Side-chain replacements in a nanobody against a Campylobacter hyointestinalis prophage protein

A helical tyrosine, gathering several nanobody side chains around it, marks the binding site on the target, a prophage protein from Campylobacter hyointestinalis. All structures and outcomes here come from computation, and none has been measured.

Target sequence: MFVLSQNKVNSFFFDDVISFFDNNDIRNASNIIIQGKSHLTHKIDFIISKSKTQNERLIKLINTPNKDNLKATLFTFNDLEDRVYNTDNIIIFNDNQKIVTDDLLEATKQYNIKSLLWSKKEDFKDYLAA

Starting nanobody: EVQLVESGGGLVQPGGSLRLSCAASGGFGEFTVMGWFRQAPGKEREFVAAINPAYGRTAYADSVKGRFTISADNSKNTAYLQMNSLKPEDTAVYYCAKKEFFSPPDWGQGTLVTVSS

In silico complex, binder last:
């Protein structure tokens, strides 16, 4: 069995999420570059604008749920910390390839990041469309 | 509707201390962030401090680090801001905010802090 490179796997998952957003009329901007407080720049996979009922949502995708990929994403959100009252910080995990372990989920909670599972996307589509 | 009631503002001399309280009518959940913002006349509202009461994670604006301490009492649904070594530039209306996922933040009505001789 051949394992696709992380870039190629992220591209497929990224495209799946784009299609889901388009099919469900979920407005978004993709591949947005934001400079953090460290002066490093970060790519946010999707931003969904605020509405009367929801904050702006910053979404990072993790196609391969493991500690290294989570740590990189946690650094990104922590470096954007000054946005914490203006945004919901979200990770969408692709749990089709690998189970998302409880320690990963607990770590996101400690950083005020809501983790969403791709296999359960119907549960959060209305939140994202709002 | 969540209601936030700030208290503890007042007039204090430079170098003095004040403790602000923010009592929330709703409870603190796992993702609740309680925070303080301030707005001086003619300026934009600016971030001061935040805490996640469930995990104790805190954040501070650079201008208050080392002088202000945010804390929370989960049993009283209350956040506190201990303000030490106050300076005239700390003069502002201080607003409490409560943020949850899936909703915009709730804001208090504000409490005035004046630091002046």
């Amino acid at each position: 069995m051949f394992v696709l490179s992380q870039n190629k796997v992220n591209s497929f998952f990224f495209d799946d999420v784009i299609s889901f957003f388009d099919n469900n009329d979920i407005r978004n901007a993709s591949n947005i570059i934001i400079q953090g407080k460290s002066h490093l720049t970060h790519k946010i996979d999707f931003i969904i604008s605020k509405s009367k009922t929801q904050n702006e949502r910053l979404i990072k995708l993790i196609n391969t749920p493991n500690k290294d990929n989570l740590k990189a994403t946690l650094f990104t959100f922590n470096d954007l910390e000054d946005r914490v009252y203006n945004t919901d910080n979200i990770i969408i995990f692709n749990d089709n390839q690998k189970i998302v372990t409880d320690d990963l989920l607990e770590a996101t909670k400690q950083y005020n990041i809501k983790s969403l599972l791709w296999s359960k996307k119907e549960d959060f589509k209305d939140y994202l469309a709002a | 509707e969540v209601q936030l009631v700030e208290s503890g503002g007042g007039l204090v001399q430079p170098g003095g201390s004040l403790r602000l309280s923010c009592a929330a009518s709703g409870g603190f959940g796992e993702f609740t962030v309680m925070g303080w913002f301030r707005q001086a006349p003619g300026k934009e509202r600016e971030f001061v401090a935040a805490i996640n009461p469930a995990y104790g994670r805190t954040a501070y604006a650079d201008s208050v680090k080392g002088r202000f301490t945010i804390s929370a009492d989960n049993s009283k649904n209350t956040a506190y801001l201990q303000m030490n070594s106050l300076k005239p530039e700390d003069t502002a209306v201080y607003y409490c905010a409560k943020k949850e996922f899936f909703s915009p933040p709730d804001w208090g009505q504000g409490t005035l802090v004046t630091v002046s001789s």

Numbering is sequential along each chain and follows no antibody scheme. The target's tyrosine, Tyr85, initially meets binder Val33, Phe37, Phe47, Ala50 and Lys99. Every replacement is in the binder, and each mutant is compared with the parent sequence, the best design up to that point.

1. Phe102Tyr, in CDR3, ranks about level with the parent sequence. Either ring rests against target Lys114 and Tyr127, and the added hydroxyl finds no partner. The backbone keeps its hydrogen bond to target Asp88 but loses that to Gln54, while binder Phe31 loses its backbone bond to target Asn112. The parent stays.

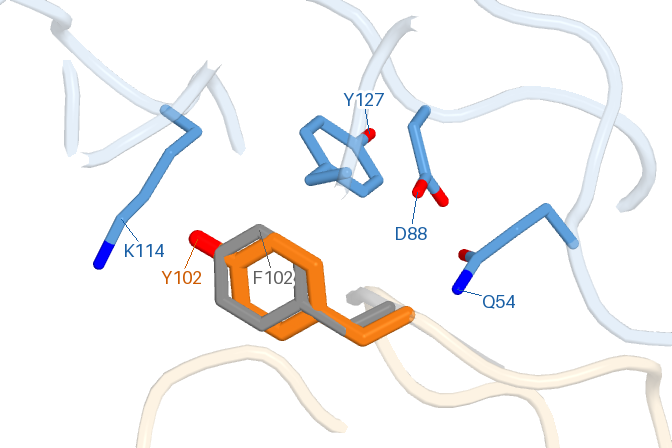
Phe102Tyr beside target Gln54, Asp88, Lys114 and Tyr127, with the old side chain gray, the new one orange and the target blue. Each close-up shows one of several predicted models, with close polar atoms joined by dashes; the discussion ignores those that don't recur across predictions.

2. Pro105Ile, in CDR3, leaves predicted affinity essentially unchanged. Proline only grazes target Asn55 and Tyr85. Isoleucine forms a backbone hydrogen bond to Asn55, but with no evident benefit, and is not retained.

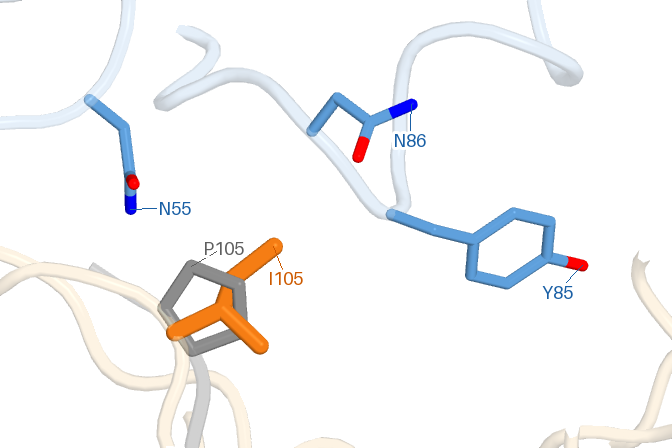
Pro105Ile with target Asn55, Tyr85 and Asn86.

3. With Tyr55Ile in CDR2 and Pro104Asn in CDR3, the mutant ranks lower. Ile55 still touches target Gln110 but loses the tyrosine's hydrogen bond to Glu106 and packing on Lys109. Asn104 trades contact with target Thr53 for packing on Gln54 and hydrogen bonds to Lys50 and the backbone of Ser51 and Lys52. The losses may outweigh these gains, though the effects cannot be separated. Both replacements are dropped.

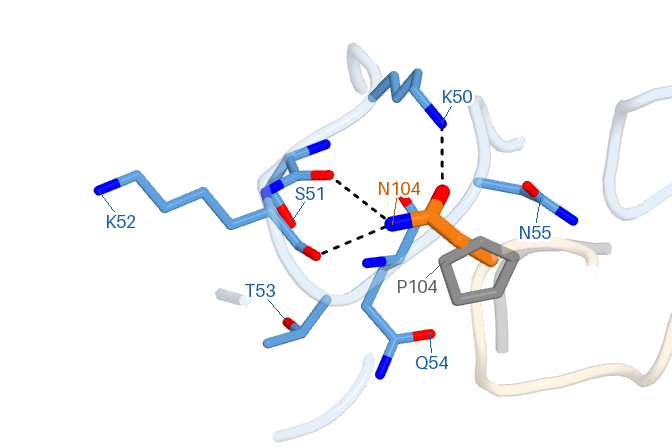
Pro104Asn beside the target loop from Lys50 to Asn55.

4. Val33Ala, in CDR1, lowers predicted affinity and is discarded. Alanine still meets target Tyr85, but probably covers less of the ring than branched valine does. Binder Lys65 also comes near target Lys37, a potentially repulsive pairing.

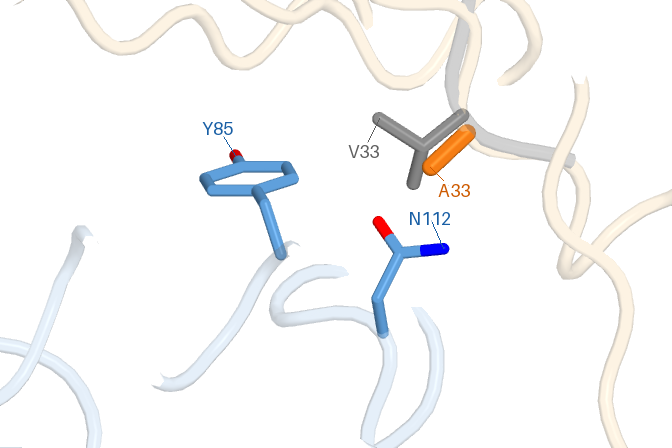
Val33Ala with target Tyr85 and Asn112.

5. Glu100Tyr, in CDR3, ranks far worse and is dropped. The mutant cannot be placed reliably on the target. Since the glutamate merely brushes target Asn55 and Asp88, its contacts do not explain this; it may help shape the loop.

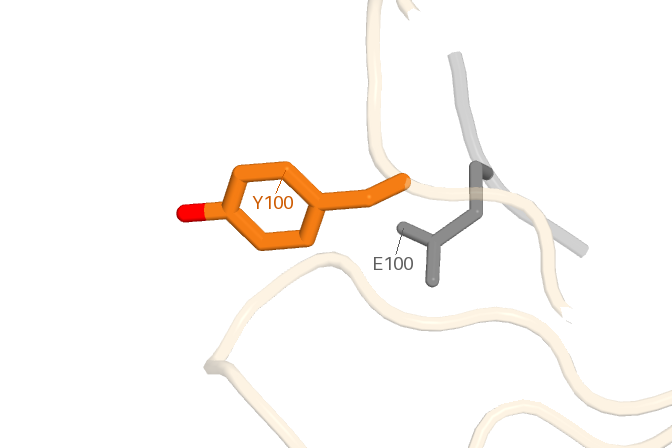
Glu100Tyr, with no target residue near enough to be drawn.

6. Phe102Met makes little difference to the ranking, so the parent stands. Methionine keeps the backbone hydrogen bonds to target Gln54 and Asp88 and the packing on Tyr127, losing only Lys114. A ring appears dispensable when another large hydrophobic side chain takes its place.

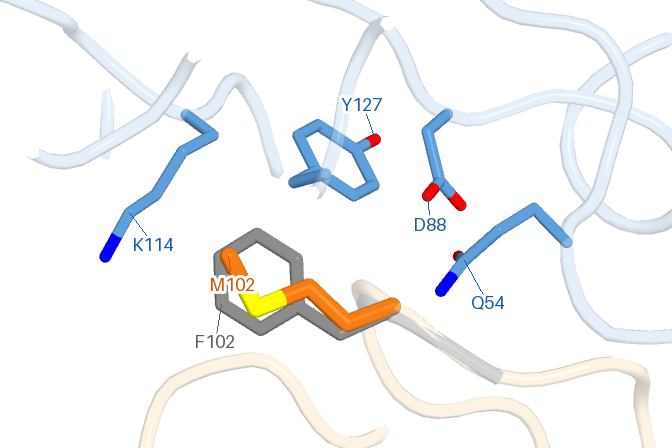
Phe102Met with target Gln54, Asp88, Lys114 and Tyr127.

7. Ala59Ile, in CDR2, raises predicted affinity. Alanine scarcely reaches target Glu81, whereas isoleucine packs against it, plausibly along the glutamate's nonpolar stem. Although binder Ser103 loses a backbone hydrogen bond to target Asn55, this mutant becomes the parent sequence.

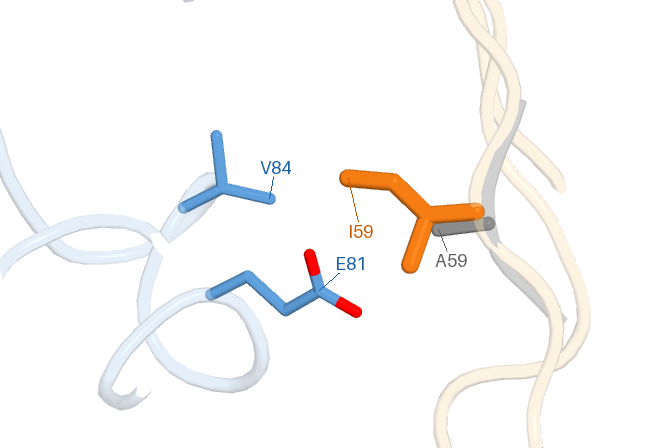
Ala59Ile with target Glu81 and Val84.

8. Ala97Tyr with Ser103Gly, both in CDR3, ranks much lower, and neither is kept. In the parent, Ala97 lies against target Tyr85 and Ser103 skims target Thr53, Gln54 and Asn55; the mutant has no dependable binding pose. A bulky ring might crowd Tyr85, or glycine might loosen the loop.

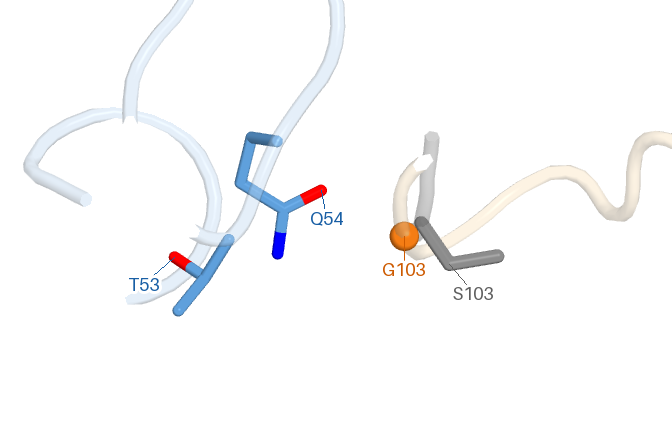
Ser103Gly with target Thr53 and Gln54.

9. Predicted affinity falls sharply with Val33Asp in CDR1 and Asn52Leu in CDR2, and the pair is discarded. No trustworthy complex emerges. Aspartate puts a charge where valine covered target Tyr85, and leucine cannot reproduce the asparagine's hydrogen bond to target Asn112. Either could be responsible.

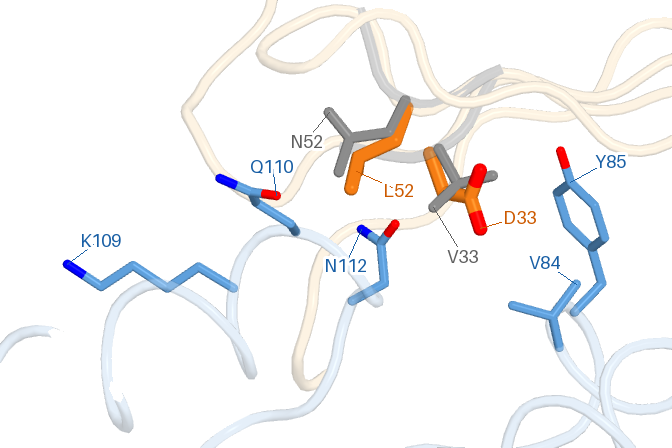
Val33Asp and Asn52Leu, laid onto the earlier design's pose, with target Val84, Tyr85, Lys109, Gln110 and Asn112.

10. Pro104Leu improves the modelled interface and joins the parent sequence. Proline packs only on target Thr53, while leucine extends across Gln54 and Asn55 as well. Binder Val33 also gains contact with target Val84. Broader coverage of the polar loop is a likely source of the gain.

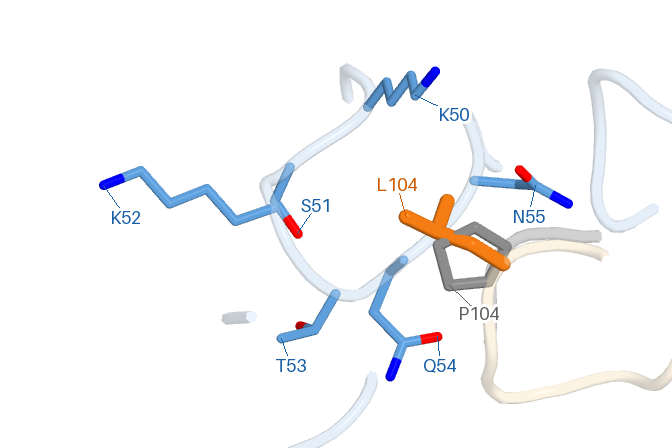
Pro104Leu beside the target loop from Lys50 to Asn55.

11. Phe101Tyr with Phe102Tyr, in CDR3, ranks higher, and both are carried forward. Phe101 packed on target Asp88, Asn112, Ile113 and Lys114. Tyr101 packs on Asp88, Asn89 and Lys114 and hydrogen-bonds to the backbone of Asn89, Asn112 and Lys114, which suggests a site suited to a hydroxyl-bearing ring. Tyr102 keeps the phenylalanine's contacts. Elsewhere, binder Val33 and Phe47 lose packing on target Val84 and Tyr85, respectively, and binder Tyr55 loses its bond to target Glu106. Phe102Tyr was neutral in an earlier parent, but Phe101Tyr is untested alone, so the gain belongs to the pair.

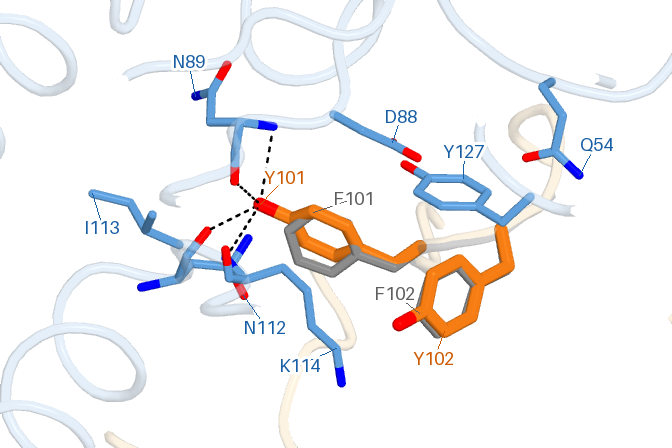
Phe101Tyr and Phe102Tyr with target Gln54, Asp88, Asn89, Asn112, Ile113, Lys114 and Tyr127.

12. The modelled interface deteriorates with Lys99Arg, in CDR3, and lysine stays. Arginine preserves the salt bridge to target Asp88, the bond to the Thr87 backbone and the packing on Tyr85, but exchanges packing on Val84 for a bond to its backbone. Binder Phe47 regains contact with target Tyr85 as binder Pro105 loses it. With the charge conserved, the broader guanidinium group may simply fit less well.

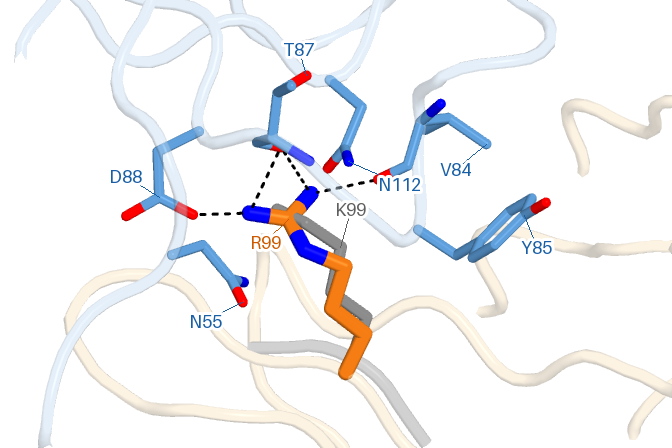
Lys99Arg with target Asn55, Val84, Tyr85, Thr87, Asp88 and Asn112.

13. Arg57Gly, in CDR2, ranks worse and is not kept. Arginine forms a salt bridge with target Glu81, hydrogen-bonds to Asn78 and lies against Tyr111; glycine makes no lasting contact. Binder Ile59 also slips off target Glu81. A restored backbone bond from binder Ser103 to target Asn55 apparently cannot compensate.

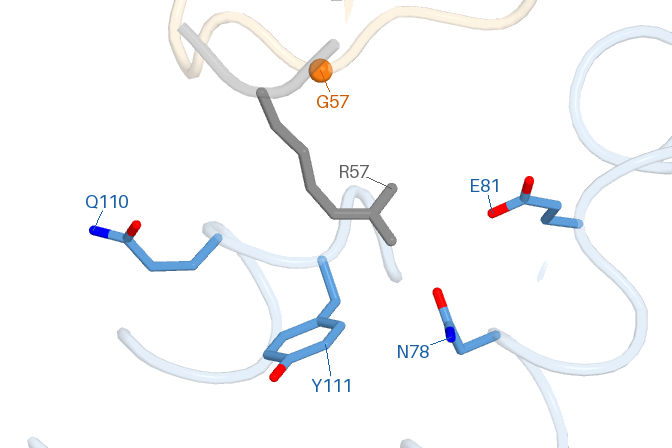
Arg57Gly with target Asn78, Glu81, Gln110 and Tyr111.

14. Tyr55Phe in CDR2 with Glu100Ser in CDR3 brings a steep fall in predicted affinity, leaving the parent in place. The binding pose becomes uncertain. Phenylalanine could presumably still pack on target Lys109 and Gln110, and Glu100 hardly touches target Asp88, so contacts explain little. The result echoes Glu100Tyr, but neither replacement is isolated here.

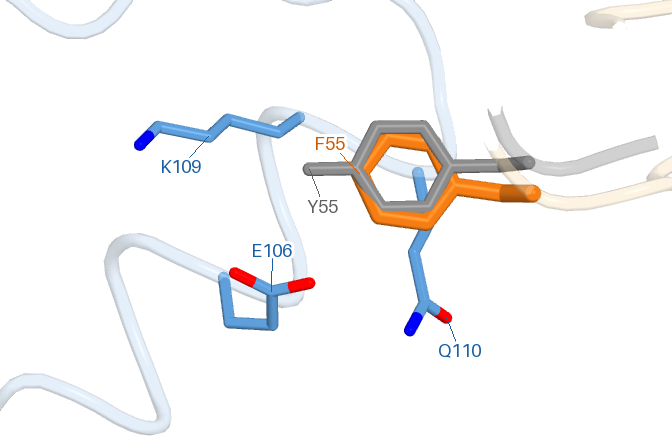
Tyr55Phe with target Glu106, Lys109 and Gln110.

15. Phe31Thr in CDR1 with Tyr102Asp in CDR3 ranks far lower and is dropped. The mutant lacks a reliable pose. It removes a ring lying on target Lys109, Asn112 and Lys114 and another on Lys114 and Tyr127, and may bring negative charge near target Asp88. The share of each replacement is unknown.

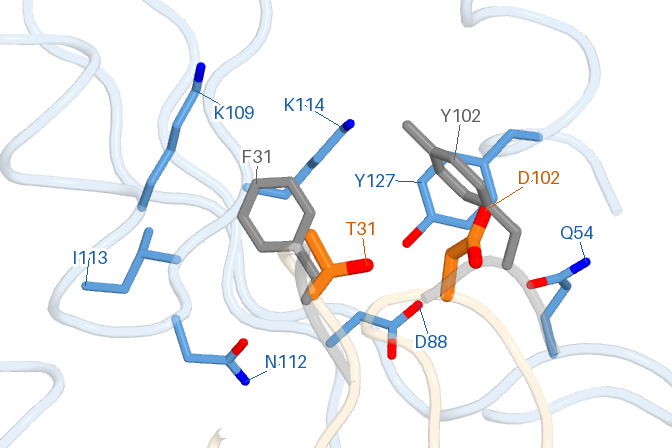
Tyr102Asp and Phe31Thr, laid onto the earlier design's pose, with target Gln54, Asp88, Lys109, Asn112, Ile113, Lys114 and Tyr127.

16. Ile59Ala lowers predicted affinity, so isoleucine remains. Packing on target Glu81 shrinks to a glancing touch, and binder Val33, Met34 and Gly35 lose their backbone hydrogen bonds to target Tyr85. Contacts gained by binder Phe47, Ser103 and Leu104 seem insufficient. The reversal supports the value of isoleucine in a second background.

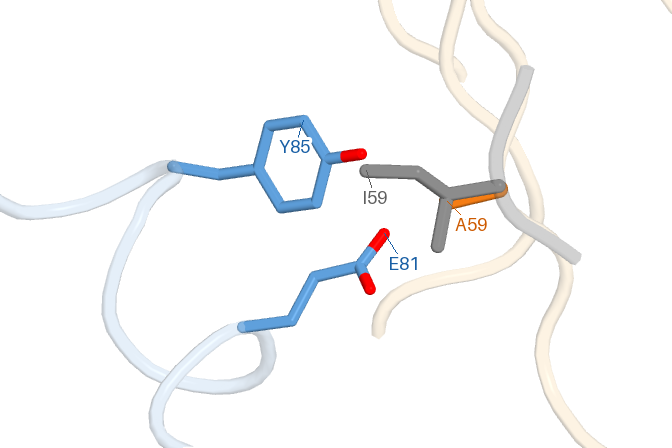
Ile59Ala with target Glu81 and Tyr85.

17. With Phe31Ala and Gly35Tyr, both in CDR1, the modelled interface deteriorates greatly, and neither is retained. Ala31 loses the ring's packing on target Lys109, Asn112 and Lys114. Tyr35 packs on target Val84 and Tyr85, but the backbone bonds from binder positions 33 to 35 to Tyr85 vanish, as does Val33 packing there. Lost coverage, crowding or both may be responsible.

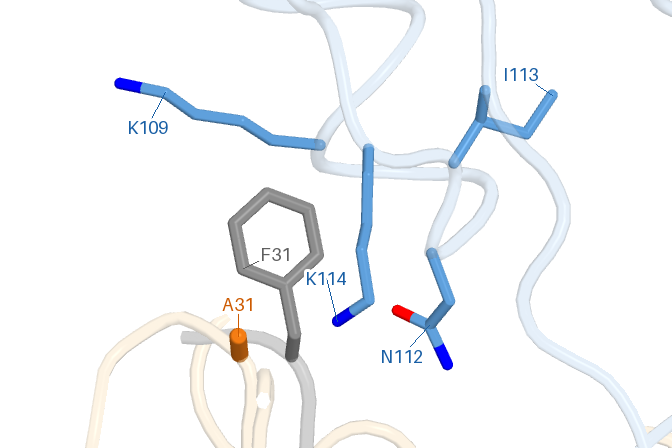
Phe31Ala with target Lys109, Asn112, Ile113 and Lys114.

The best design overall is mutant 11, carrying Ala59Ile, Phe101Tyr, Phe102Tyr and Pro104Leu. It ranks far higher than the start, and its interface is predicted with confidence.

Final nanobody: EVQLVESGGGLVQPGGSLRLSCAASGGFGEFTVMGWFRQAPGKEREFVAAINPAYGRTIYADSVKGRFTISADNSKNTAYLQMNSLKPEDTAVYYCAKKEYYSLPDWGQGTLVTVSS

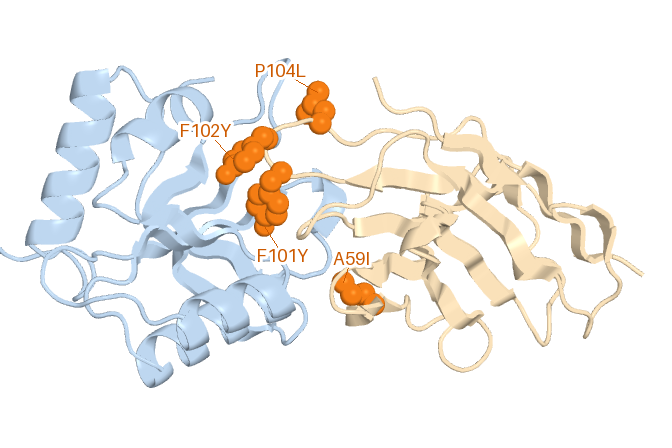
The final complex, with the target pale blue, the binder pale orange and side chains that differ from the start as orange spheres.

The predictions favor a binder that encloses target Tyr85 with Val33, Phe37, Ala97 and Pro105 while bonding to it through the CDR1 backbone. They prefer lysine to arginine at binder position 99, opposite target Asp88, and favor Arg57 with Ile59 against target Glu81. Leucine suits position 104, over the target's Thr53 loop. The leading design also sets rings at 31, 55 and 101 along target residues 109 to 114 and bonds binder Asn52 to target Asn112. Its Tyr101 reaches the target backbone, while position 102 tolerates phenylalanine, tyrosine or methionine.

The predictions disfavor shrinking binder positions 33, 57 or 59 and caution against replacing Glu100, despite its slight contact. On the weaker evidence of paired replacements, they also discourage bulk at 35 or 97, aspartate at 33 or 102, and loss of the Phe31 ring.